Researcher: The target is a nucleoside/nucleotide kinase family protein from Actinomycetes: MDAQLLSAGSALATRGRALLGITGPPGAGKSTIAQSLVADLQRAHGPGYAAYVPMDGFHLGDQALSALGLLDRKGAPETFDADGYAAVLARVRTASGPVYVPSFSRVLEQPIAADLIVPGSARLVVTEGNYLLQWPAVRAVLDEVWFVQVEPSLRRERLVARHVAFGKTPAAASDWVRRVDEPNADLICASAHLADRFIDGNLVGS

The binder is a nanobody, numbered sequentially rather than by an antibody scheme: QVQLVETGGGLVQPGGSLRLSCTASGFTYIIEYMTWYRQAPGKQRELVAVIAVGEGIANYTDSVRGRFTISRDNTKNMVYLQMNSLKPEDTAVYYCNVNGSASWGQGTQVTVSS

Folding the sequences together gives this model.
């Protein structure tokens, strides 16, 4: 992890628990950066110092999506529980004990309730997802939001490989990236100016 | 530092077999999937095979389906590519990757020639 980013992360927590958002278009490397930052801070300060909360845990489940007629739009901003996400983050900010937060199973394509732990000792909580800047209630809870920038061709290559890993044929993955992921990237990038810091996603995972 | 080391390449005759190995180390994030790519001289890098870490689901590009098998060993952070019925068109440097990361190894040369 870049020492400058590590220092910036810990600086946020100097006056108390801080919430950091990492956002950017699909395939930019957000989850890798967030997890690496948390791991490095835990290494430097102890395992309870930092914690990770994925936005993807707040997907509406398929039963809810079907009832709303939104199953074919799964992944779009309106298919998430954005108010629930904001409420959980607000609880995380002030809780003295552990907070249990959802994760997302890419194989099941469903949220998994109470799957991750934010310990009561956490000084920096890192949350990441596509739409942090599209939901004012979520943005309002965050102390800072970092935007991940990446070369579009690299981002598309990562997305194709990920979709193939989780069940699509290569042709279907390429089609999905073109029809769904790229319009989402345009939406997300249109709000990049609202972020507090830009970070380089081209070197993610080094 | 993330390190990827590919081994197992070599020269084989058409119809032969090779088993490639990749060792991944030094990562500070959850590995969700591992990939094999290949690159022939003067060509773009292309996807060959992908395996999801948790469920072990494997997928392949059409040109290798039925001939290549990707597998992994969680206890050693290793991924393998069993390559059977090799064709001259499979000649390339083979690279592994984790999560689409920016880390790449040296690759391992596979040459299929009579």
């Amino acid at each position: 992890m870049d020492a400058q980013l590590l220092s910036a992360g810990s600086a946020l927590a100097t006056r108390g628990r801080a919430l950091l958002g990492i956002t950017g278009p699909p395939g930019a490397g957000k989850s890798t950066i967030a997890q690496s930052l948390v791991a490095d801070l835990q290494r430097a300060h102890g395992p309870g110092y930092a914690a990770y909360v994925p936005m993807d845990g707040f997907h509406l489940g398929d039963q809810a999506l079907s009832a709303l007629g939104l199953l074919d739009r799964k992944g779009a901003p309106e298919t998430f529980d954005a108010d629930g996400y904001a409420a959980v983050l607000a609880r995380v900010r002030t809780a003295s004990g552990p907070v249990y937060v959802p994760s997302f199973s890419r194989v099941l394509e469903q949220p998994i309730a109470a799957d991750l732990i934010v310990p009561g000792s956490a000084r920096l909580v890192v949350t990441e997802g596509n739409y942090l800047l599209q939901w004012p209630a979520v943005r309002a809870v965050l102390d800072e939001v970092w935007f991940v920038q990446v070369e579009p061709s690299l981002r598309r290559e990562r997305l194709v490989a990920r979709h193939v890993a989780f069940g699509k044929t290569p042709a279907a993955a390429s089609d999905w990236v073109r029809r769904v992921d790229e319009p989402n990237a345009d939406l997300i990038c249109a709000s990049a100016h609202l972020a507090d810091r830009f970070i380089d996603g081209n070197l993610v995972g080094s | 530092q993330v390190q990827l080391v590919e081994t197992g390449g070599g020269l084989v005759q058409p119809g032969g077999s090779l088993r490639l190995s990749c060792t991944a180390s030094g990562f500070t994030y959850i590995i969700e999937y591992m990939t094999w790519y290949r690159q022939a001289p003067g060509k773009q890098r292309e996807l060959v095979a992908v395996i999801a870490v948790g469920e072990g689901i494997a997928n392949y590009t059409d040109s290798v389906r039925g001939r290549f098998t990707i597998s992994r060993d969680n206890t050693k952070n290793m991924v393998y590519l069993q390559m059977n019925s090799l064709k001259p068109e499979d000649t390339a440097v083979y690279y592994c990757n984790v999560n689409g990361s920016a880390s790449w190894g040296q690759g391992t040369q596979v040459t299929v020639s009579s």

How does it sit?

Modeller: All the structures and changes in binding here are predictions, not measurements. The binder's CDR1 reaches the target's helix at Thr32, Gln35 and Ser36. Its CDR2 and nearby framework cover another target helix around Val164 to Phe166, while CDR3 follows the target's tail from Leu203 to Gly205.

Researcher: What's the likely effect of N59D+N99L?

Modeller: Likely a large loss in binding. The binder's Asn59 hydrogen-bonds to the backbone of target Val164, and its Asn99 only grazes target Thr32. The mutant cannot be placed reliably, so its contacts are unknown. Aspartate lacks asparagine's side-chain hydrogen-bond donor, which may matter.

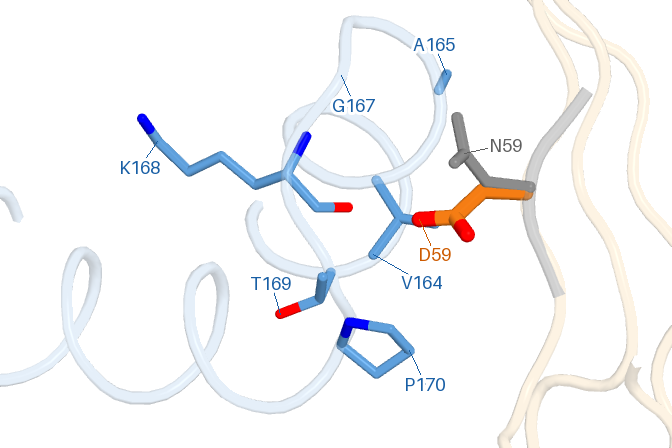
N59D overlaid on the earlier pose near target Val164 and Ala165, with the old side chain gray, the new one orange and target residues blue. Each close-up shows one of several predicted models, with close polar atoms joined by dashes; only those that persist from model to model count as bonds in the text.

Researcher: Is E32L+A52L likely to make the binder stickier?

Modeller: No, likely far less sticky, with no dependable pose. The binder's Glu32 forms a salt bridge with target Arg106, which leucine cannot do. Its Ala52 rests against target Phe166, where a bigger side chain might not fit.

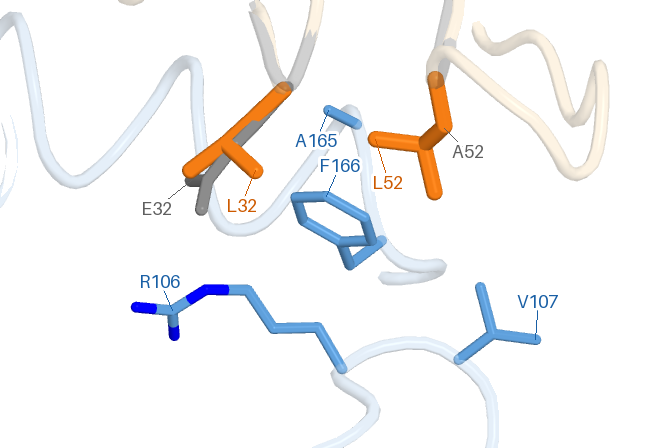
E32L+A52L overlaid on the earlier pose near target Arg106 and Phe166.

Researcher: Does Y29G+A102S bring about stronger binding?

Modeller: No, predicted binding weakens sharply, and placement is uncertain. Glycine removes the binder's Tyr29 ring from target Thr32, Gln35 and Gly205. Serine adds polarity where the binder's Ala102 meets target Leu203. Either could contribute.

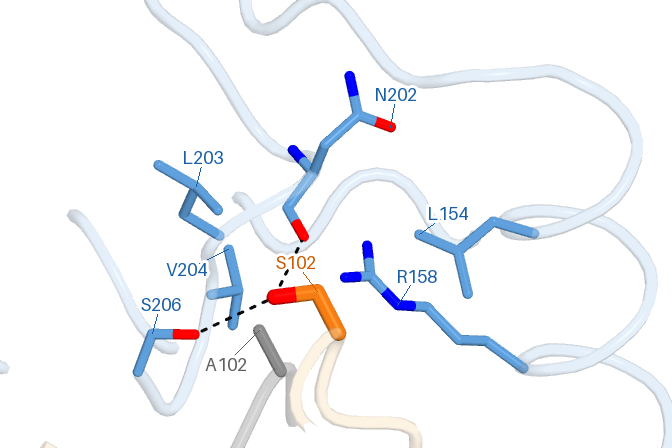
A102S beside target Leu203 and Val204.

Researcher: What's the likely effect of Y33D+N59R?

Modeller: Likely a large loss, without a trustworthy pose. The binder's Tyr33 lies across target Ala161, Arg162 and Ala165, a surface that a short, charged aspartate would probably cover poorly. Arginine also brings bulk and charge to the binder's contact with target Val164.

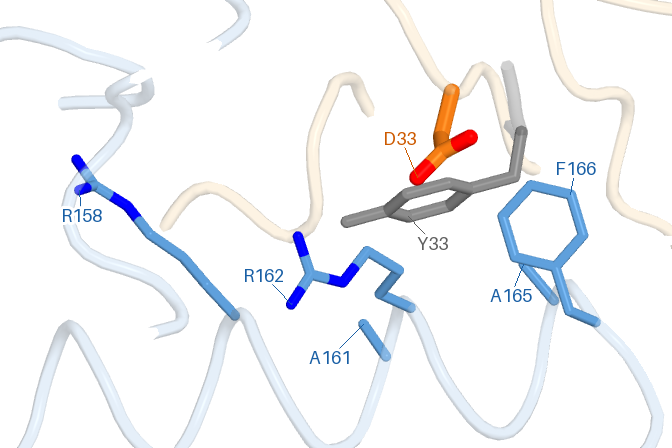
Y33D beside target Ala161, Arg162 and Ala165.

Researcher: Is Y29G+S101R likely to make it stickier?

Modeller: Yes, likely stickier, and this mutant becomes the incumbent. The binder's Ser101 simply touches target Gly205, whereas Arg101 lies along target Leu203 and hydrogen-bonds to the backbone of Leu203 and Val204. Arginine's reach and donor groups plausibly suit that tail.

The pose shifts too. The binder's Gly29 only brushes target Ser36, while its Phe27 now meets target Gly205. Binder Ile30 moves its backbone hydrogen bond from target Gln35 to Ser36, binder Thr28 loses its bond to Ser36, and binder Glu32 loses its salt bridge. Since Y29G is tolerated here, A102S looks more suspect in the earlier pairing, though neither is isolated.

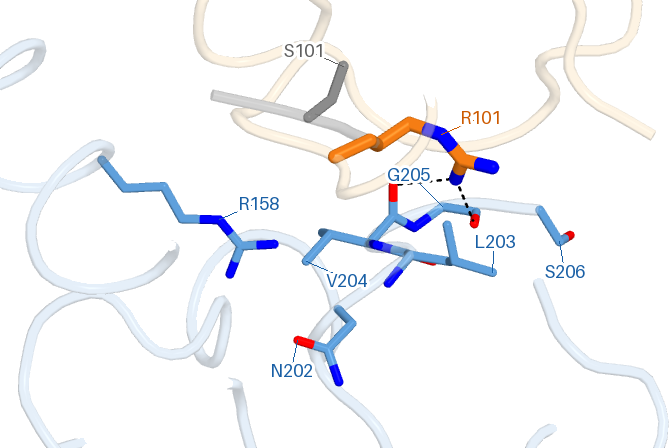
S101R beside target Leu203, Val204 and Gly205.

Researcher: Does E32Y+G100A bind more strongly than the incumbent?

Modeller: No, it is predicted to bind much more weakly, and no clear pose emerges. The binder's Glu32 now hydrogen-bonds to target Ser31, Thr32 and Gln35, an arrangement tyrosine may not reproduce. Its Gly100 bonds through the backbone to target Arg158, where even a methyl group could disturb the loop.

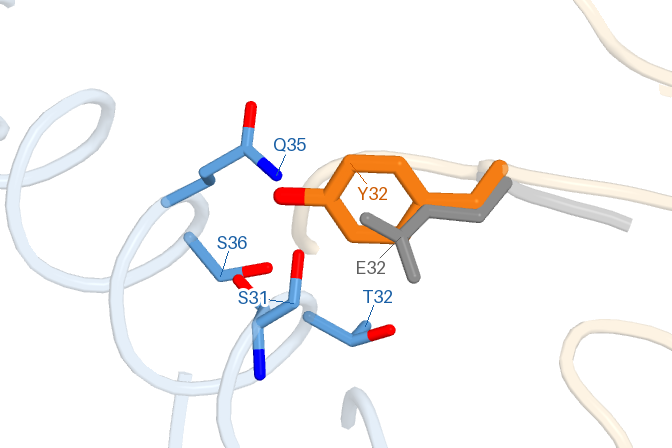
E32Y overlaid on the earlier pose near target Ser31, Thr32 and Gln35.

Researcher: What's the likely effect of F27L+A52S?

Modeller: Likely a large loss, with the placement unresolved. Leucine replaces the binder's flat ring against target Gly205, and serine puts a hydroxyl at the binder's nonpolar contact with target Phe166. Both may be poorer matches.

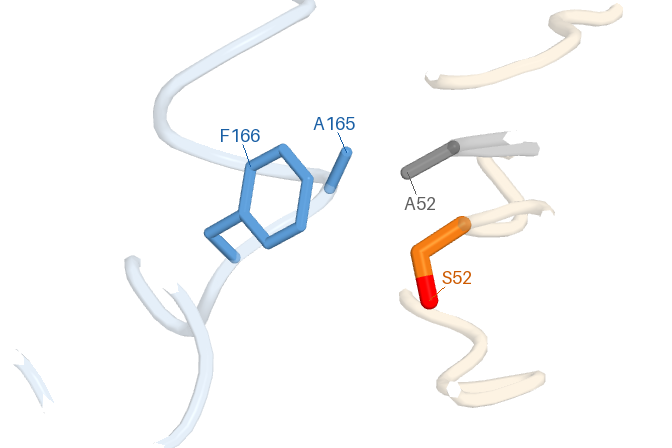
A52S beside target Ala165 and Phe166.

Researcher: Is F27V+G100S likely to make it stickier?

Modeller: No, likely much less sticky, and there is no reliable pose to inspect. Valine may be too short to replace the binder's ring at target Gly205, while serine could restrict the binder's backbone where it bonds to target Arg158.

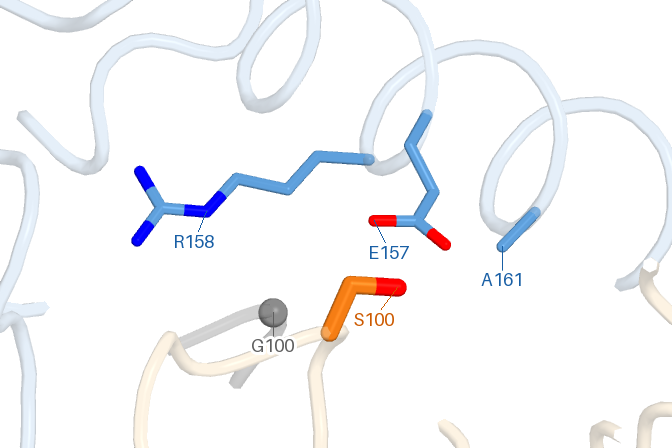
G100S beside target Glu157, Arg158 and Ala161.

Researcher: Does N59E+N99T bring about stronger binding?

Modeller: No, computed binding drops steeply and the pose is uncertain. The binder's Asn59 hydrogen-bonds to the backbone of target Val164 and Ala165, and its Asn99 touches target Val204. Every charged replacement at binder position 59 has fared badly, though always alongside another substitution.

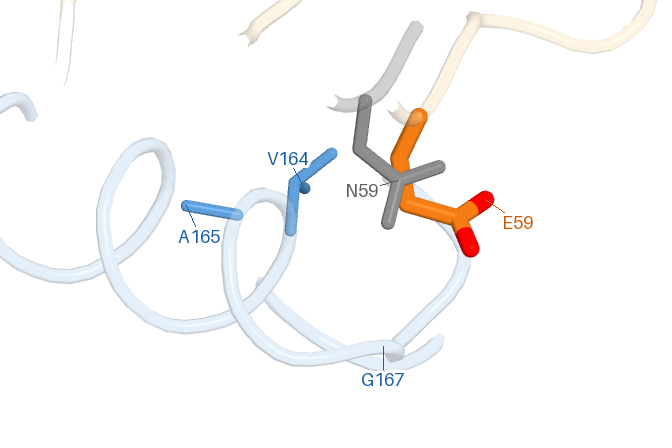
N59E beside target Val164 and Ala165.

Researcher: What's the likely effect of F27Y+N59G?

Modeller: Likely a large gain, making this the new incumbent. The binder's Tyr27 keeps the ring contact with target Gly205. Its Gly59 gives up the hydrogen bonds and only skims target Val164 and Ala165, so those bonds appear dispensable. Perhaps that spot favors little bulk and no charge, but the contacts don't explain the gain, and neither substitution can take sole credit.

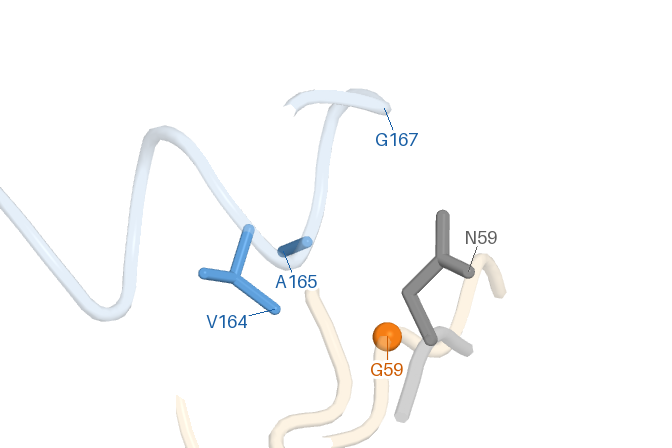
N59G beside target Val164 and Ala165.

Researcher: Is E55G+R101L likely to make it stickier?

Modeller: No, likely far less sticky, with no settled pose. Glycine removes the binder side chain that leans on target Val107 and Phe166. Leucine might still touch target Leu203, but cannot supply the hydrogen bond from the binder's Arg101 to the target's Val204 backbone.

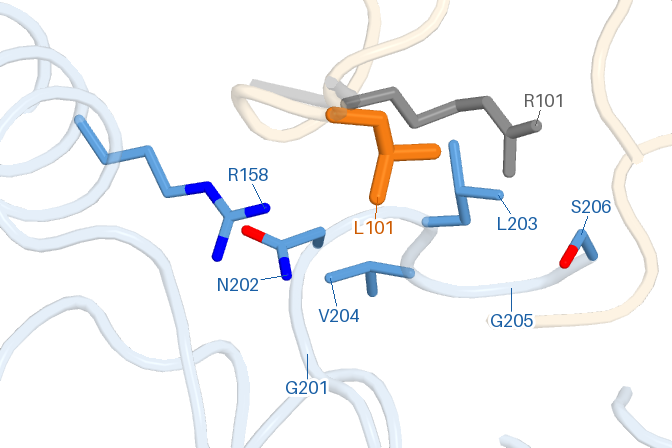
R101L overlaid on the earlier pose near target Leu203 and Val204.

Researcher: Does Y33F+I57Y bind more strongly than the incumbent?

Modeller: No, predicted binding is much weaker. The binder's Tyr33 rests against target Arg162 and Phe166, whereas Phe33 meets target Arg158 instead, suggesting that the hydroxyl helps position the ring. Binder Tyr57 makes firmer contact with target Val107 than isoleucine does, and binder Glu32 gains a salt bridge to target Arg162, but these apparently don't compensate.

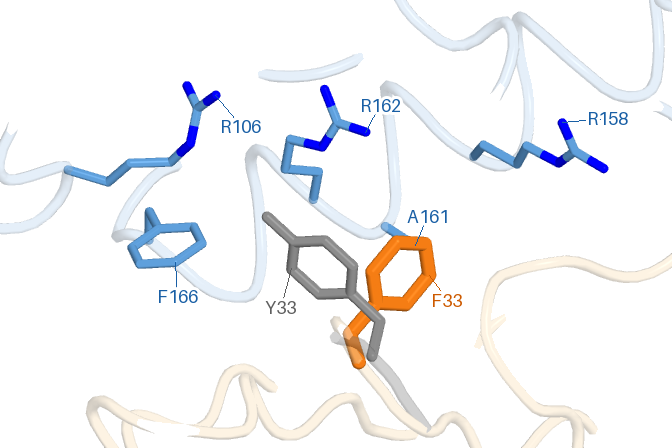
Y33F beside target Arg158, Arg162 and Phe166.

Researcher: What's the likely effect of Y27V+E32P?

Modeller: Likely a large loss, and the mutant has no convincing placement. Valine takes the binder's ring away from target Gly205. Proline cannot make the side-chain hydrogen bonds of the binder's Glu32 to target Ser31 and Thr32, and may also distort CDR1.

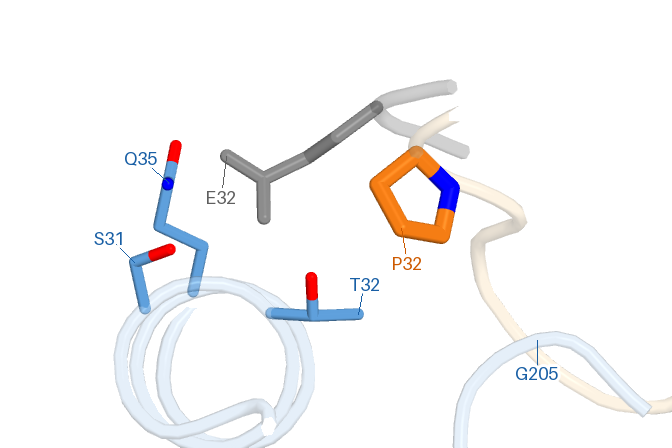
E32P beside target Ser31, Thr32 and Gln35.

Researcher: Is Y27P+R101A likely to make it stickier?

Modeller: No, likely much less sticky. The binder's Pro27 leaves target Gly205 and just grazes Ser206. Its Ala101 loses target Leu203 and Val204, hardly reaching Leu154. Backbone hydrogen bonds also vanish from binder Ile30 to target Ser36, binder Gly100 to target Arg158, and binder Ala102 to target Asn202. The replaced side chains may therefore help hold both loops in place.

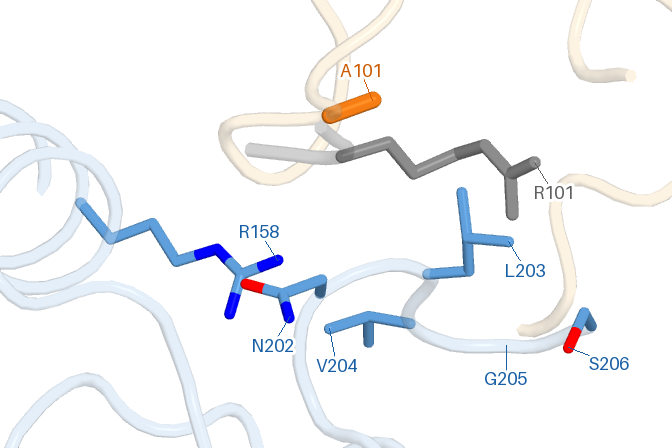
R101A beside target Leu203 and Val204.

Researcher: Does G100S+A102G bring about stronger binding?

Modeller: No, modelled binding weakens greatly. The binder's Ser100 keeps the backbone bond to target Arg158 and adds contact with it. Its Gly102 keeps the backbone bond to target Asn202 but loses alanine's packing there. These modest contact changes don't account for so large a drop; altered loop flexibility is one possibility.

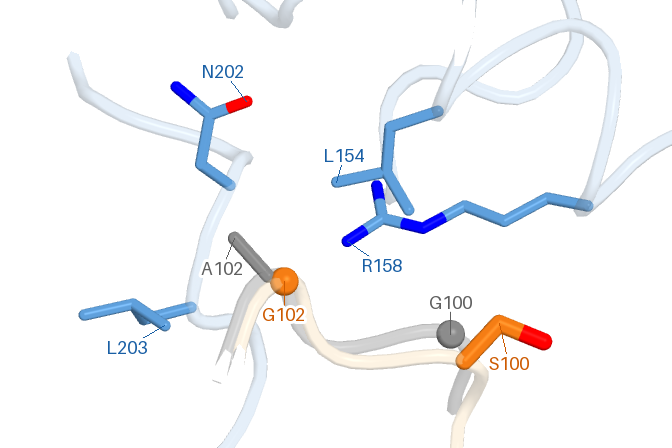
G100S+A102G beside target Arg158 and Asn202.

Researcher: What's the likely effect of V50M+R101V?

Modeller: Likely a large loss, with no dependable pose. The binder's Val50 nestles against target Ala161, Val164 and Ala165, where longer methionine might crowd the helix. At binder position 101, valine lacks arginine's reach and hydrogen bonding toward the target's tail.

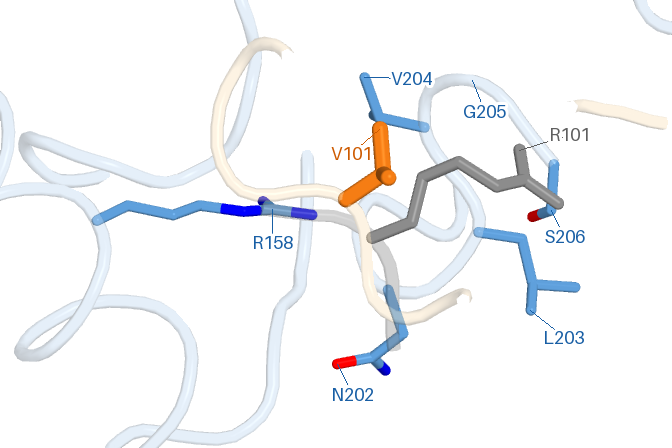
R101V beside target Leu203 and Val204.

Researcher: Is E32K+A102P likely to make it stickier?

Modeller: No, likely far less sticky, and its placement is unclear. Lysine replaces the binder's hydrogen-bond acceptor with a positively charged donor beside target Ser31 and Thr32. Proline lacks a backbone NH, which could break the pairing between binder position 102 and target Asn202.

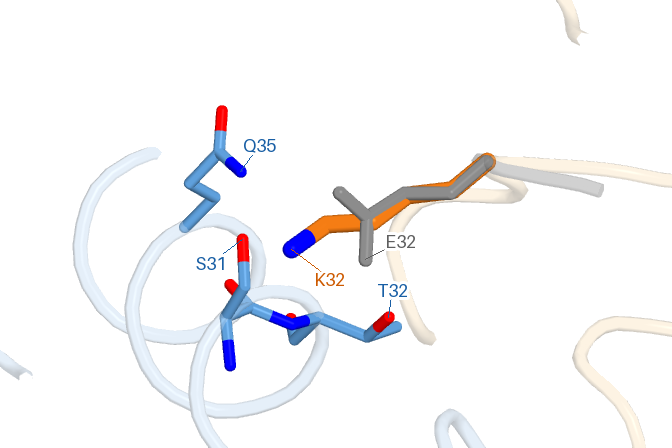
E32K overlaid on the earlier pose near target Ser31, Thr32 and Gln35.

Researcher: Does E32D+A52S bind more strongly than the incumbent?

Modeller: No, predicted binding is far weaker. The binder's shorter Asp32 leaves target Ser31 and Thr32 for salt bridges with target Arg106 and Arg162, while its Ser52 still touches target Phe166. Binder Tyr33 loses target Arg162 and Phe166, and binder Asn99 loses its backbone bond to target Arg158. The new charge pairs seem not to repay that disruption.

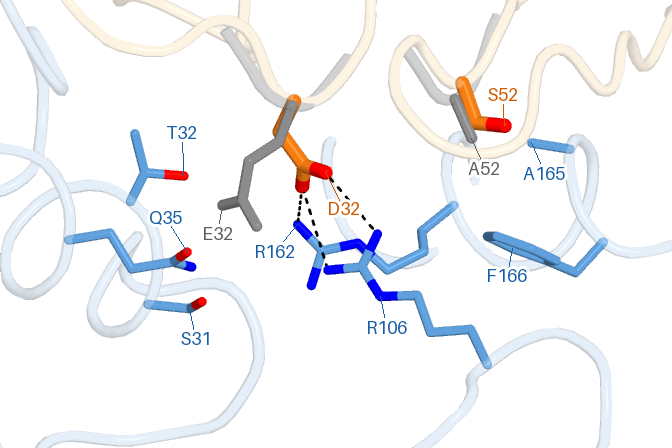
E32D+A52S beside target Thr32, Arg106, Arg162 and Phe166.

Researcher: Which design comes out best overall?

Modeller: The one carrying F27Y+Y29G+N59G+S101R, with a confidently modelled interface and much stronger predicted binding than the start: QVQLVETGGGLVQPGGSLRLSCTASGYTGIIEYMTWYRQAPGKQRELVAVIAVGEGIAGYTDSVRGRFTISRDNTKNMVYLQMNSLKPEDTAVYYCNVNGRASWGQGTQVTVSS

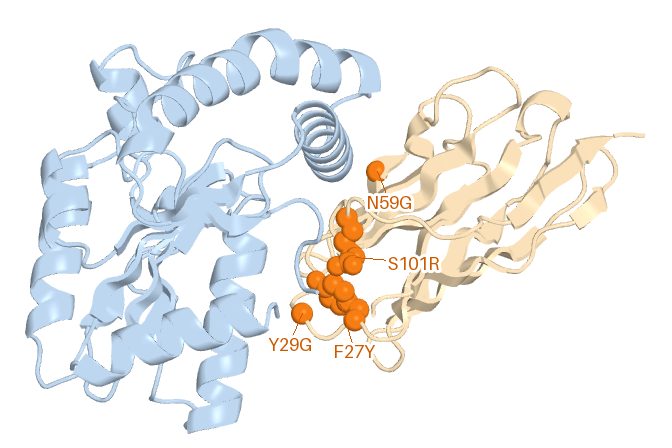
The whole final complex, with the target pale blue, the binder pale orange and side chains that differ from the start as orange spheres.

Researcher: What does this target want from a binder?

Modeller: Along the target's tail, the predictions favor an aromatic ring at binder position 27 against Gly205, and arginine at binder position 101 reaching Leu203 and the Val204 backbone. The binder's small Gly100 and Ala102 make backbone bonds to target Arg158 and Asn202. At target Ser31 and Thr32, the favored partner is the binder's Glu32, apparently for both its length and its hydrogen bonding.

Across the target helix from Ala161 to Phe166, they favor the binder's Tyr33 and compact, nonpolar Val50 and Ala52, with glycine at binder position 59 in the best combination.

They discourage putting charge at binder position 59, removing the ring at 27, swapping Arg101 for a nonpolar residue, or trading established contacts for new salt bridges. Because the substitutions come in pairs, each single-position preference remains an inference.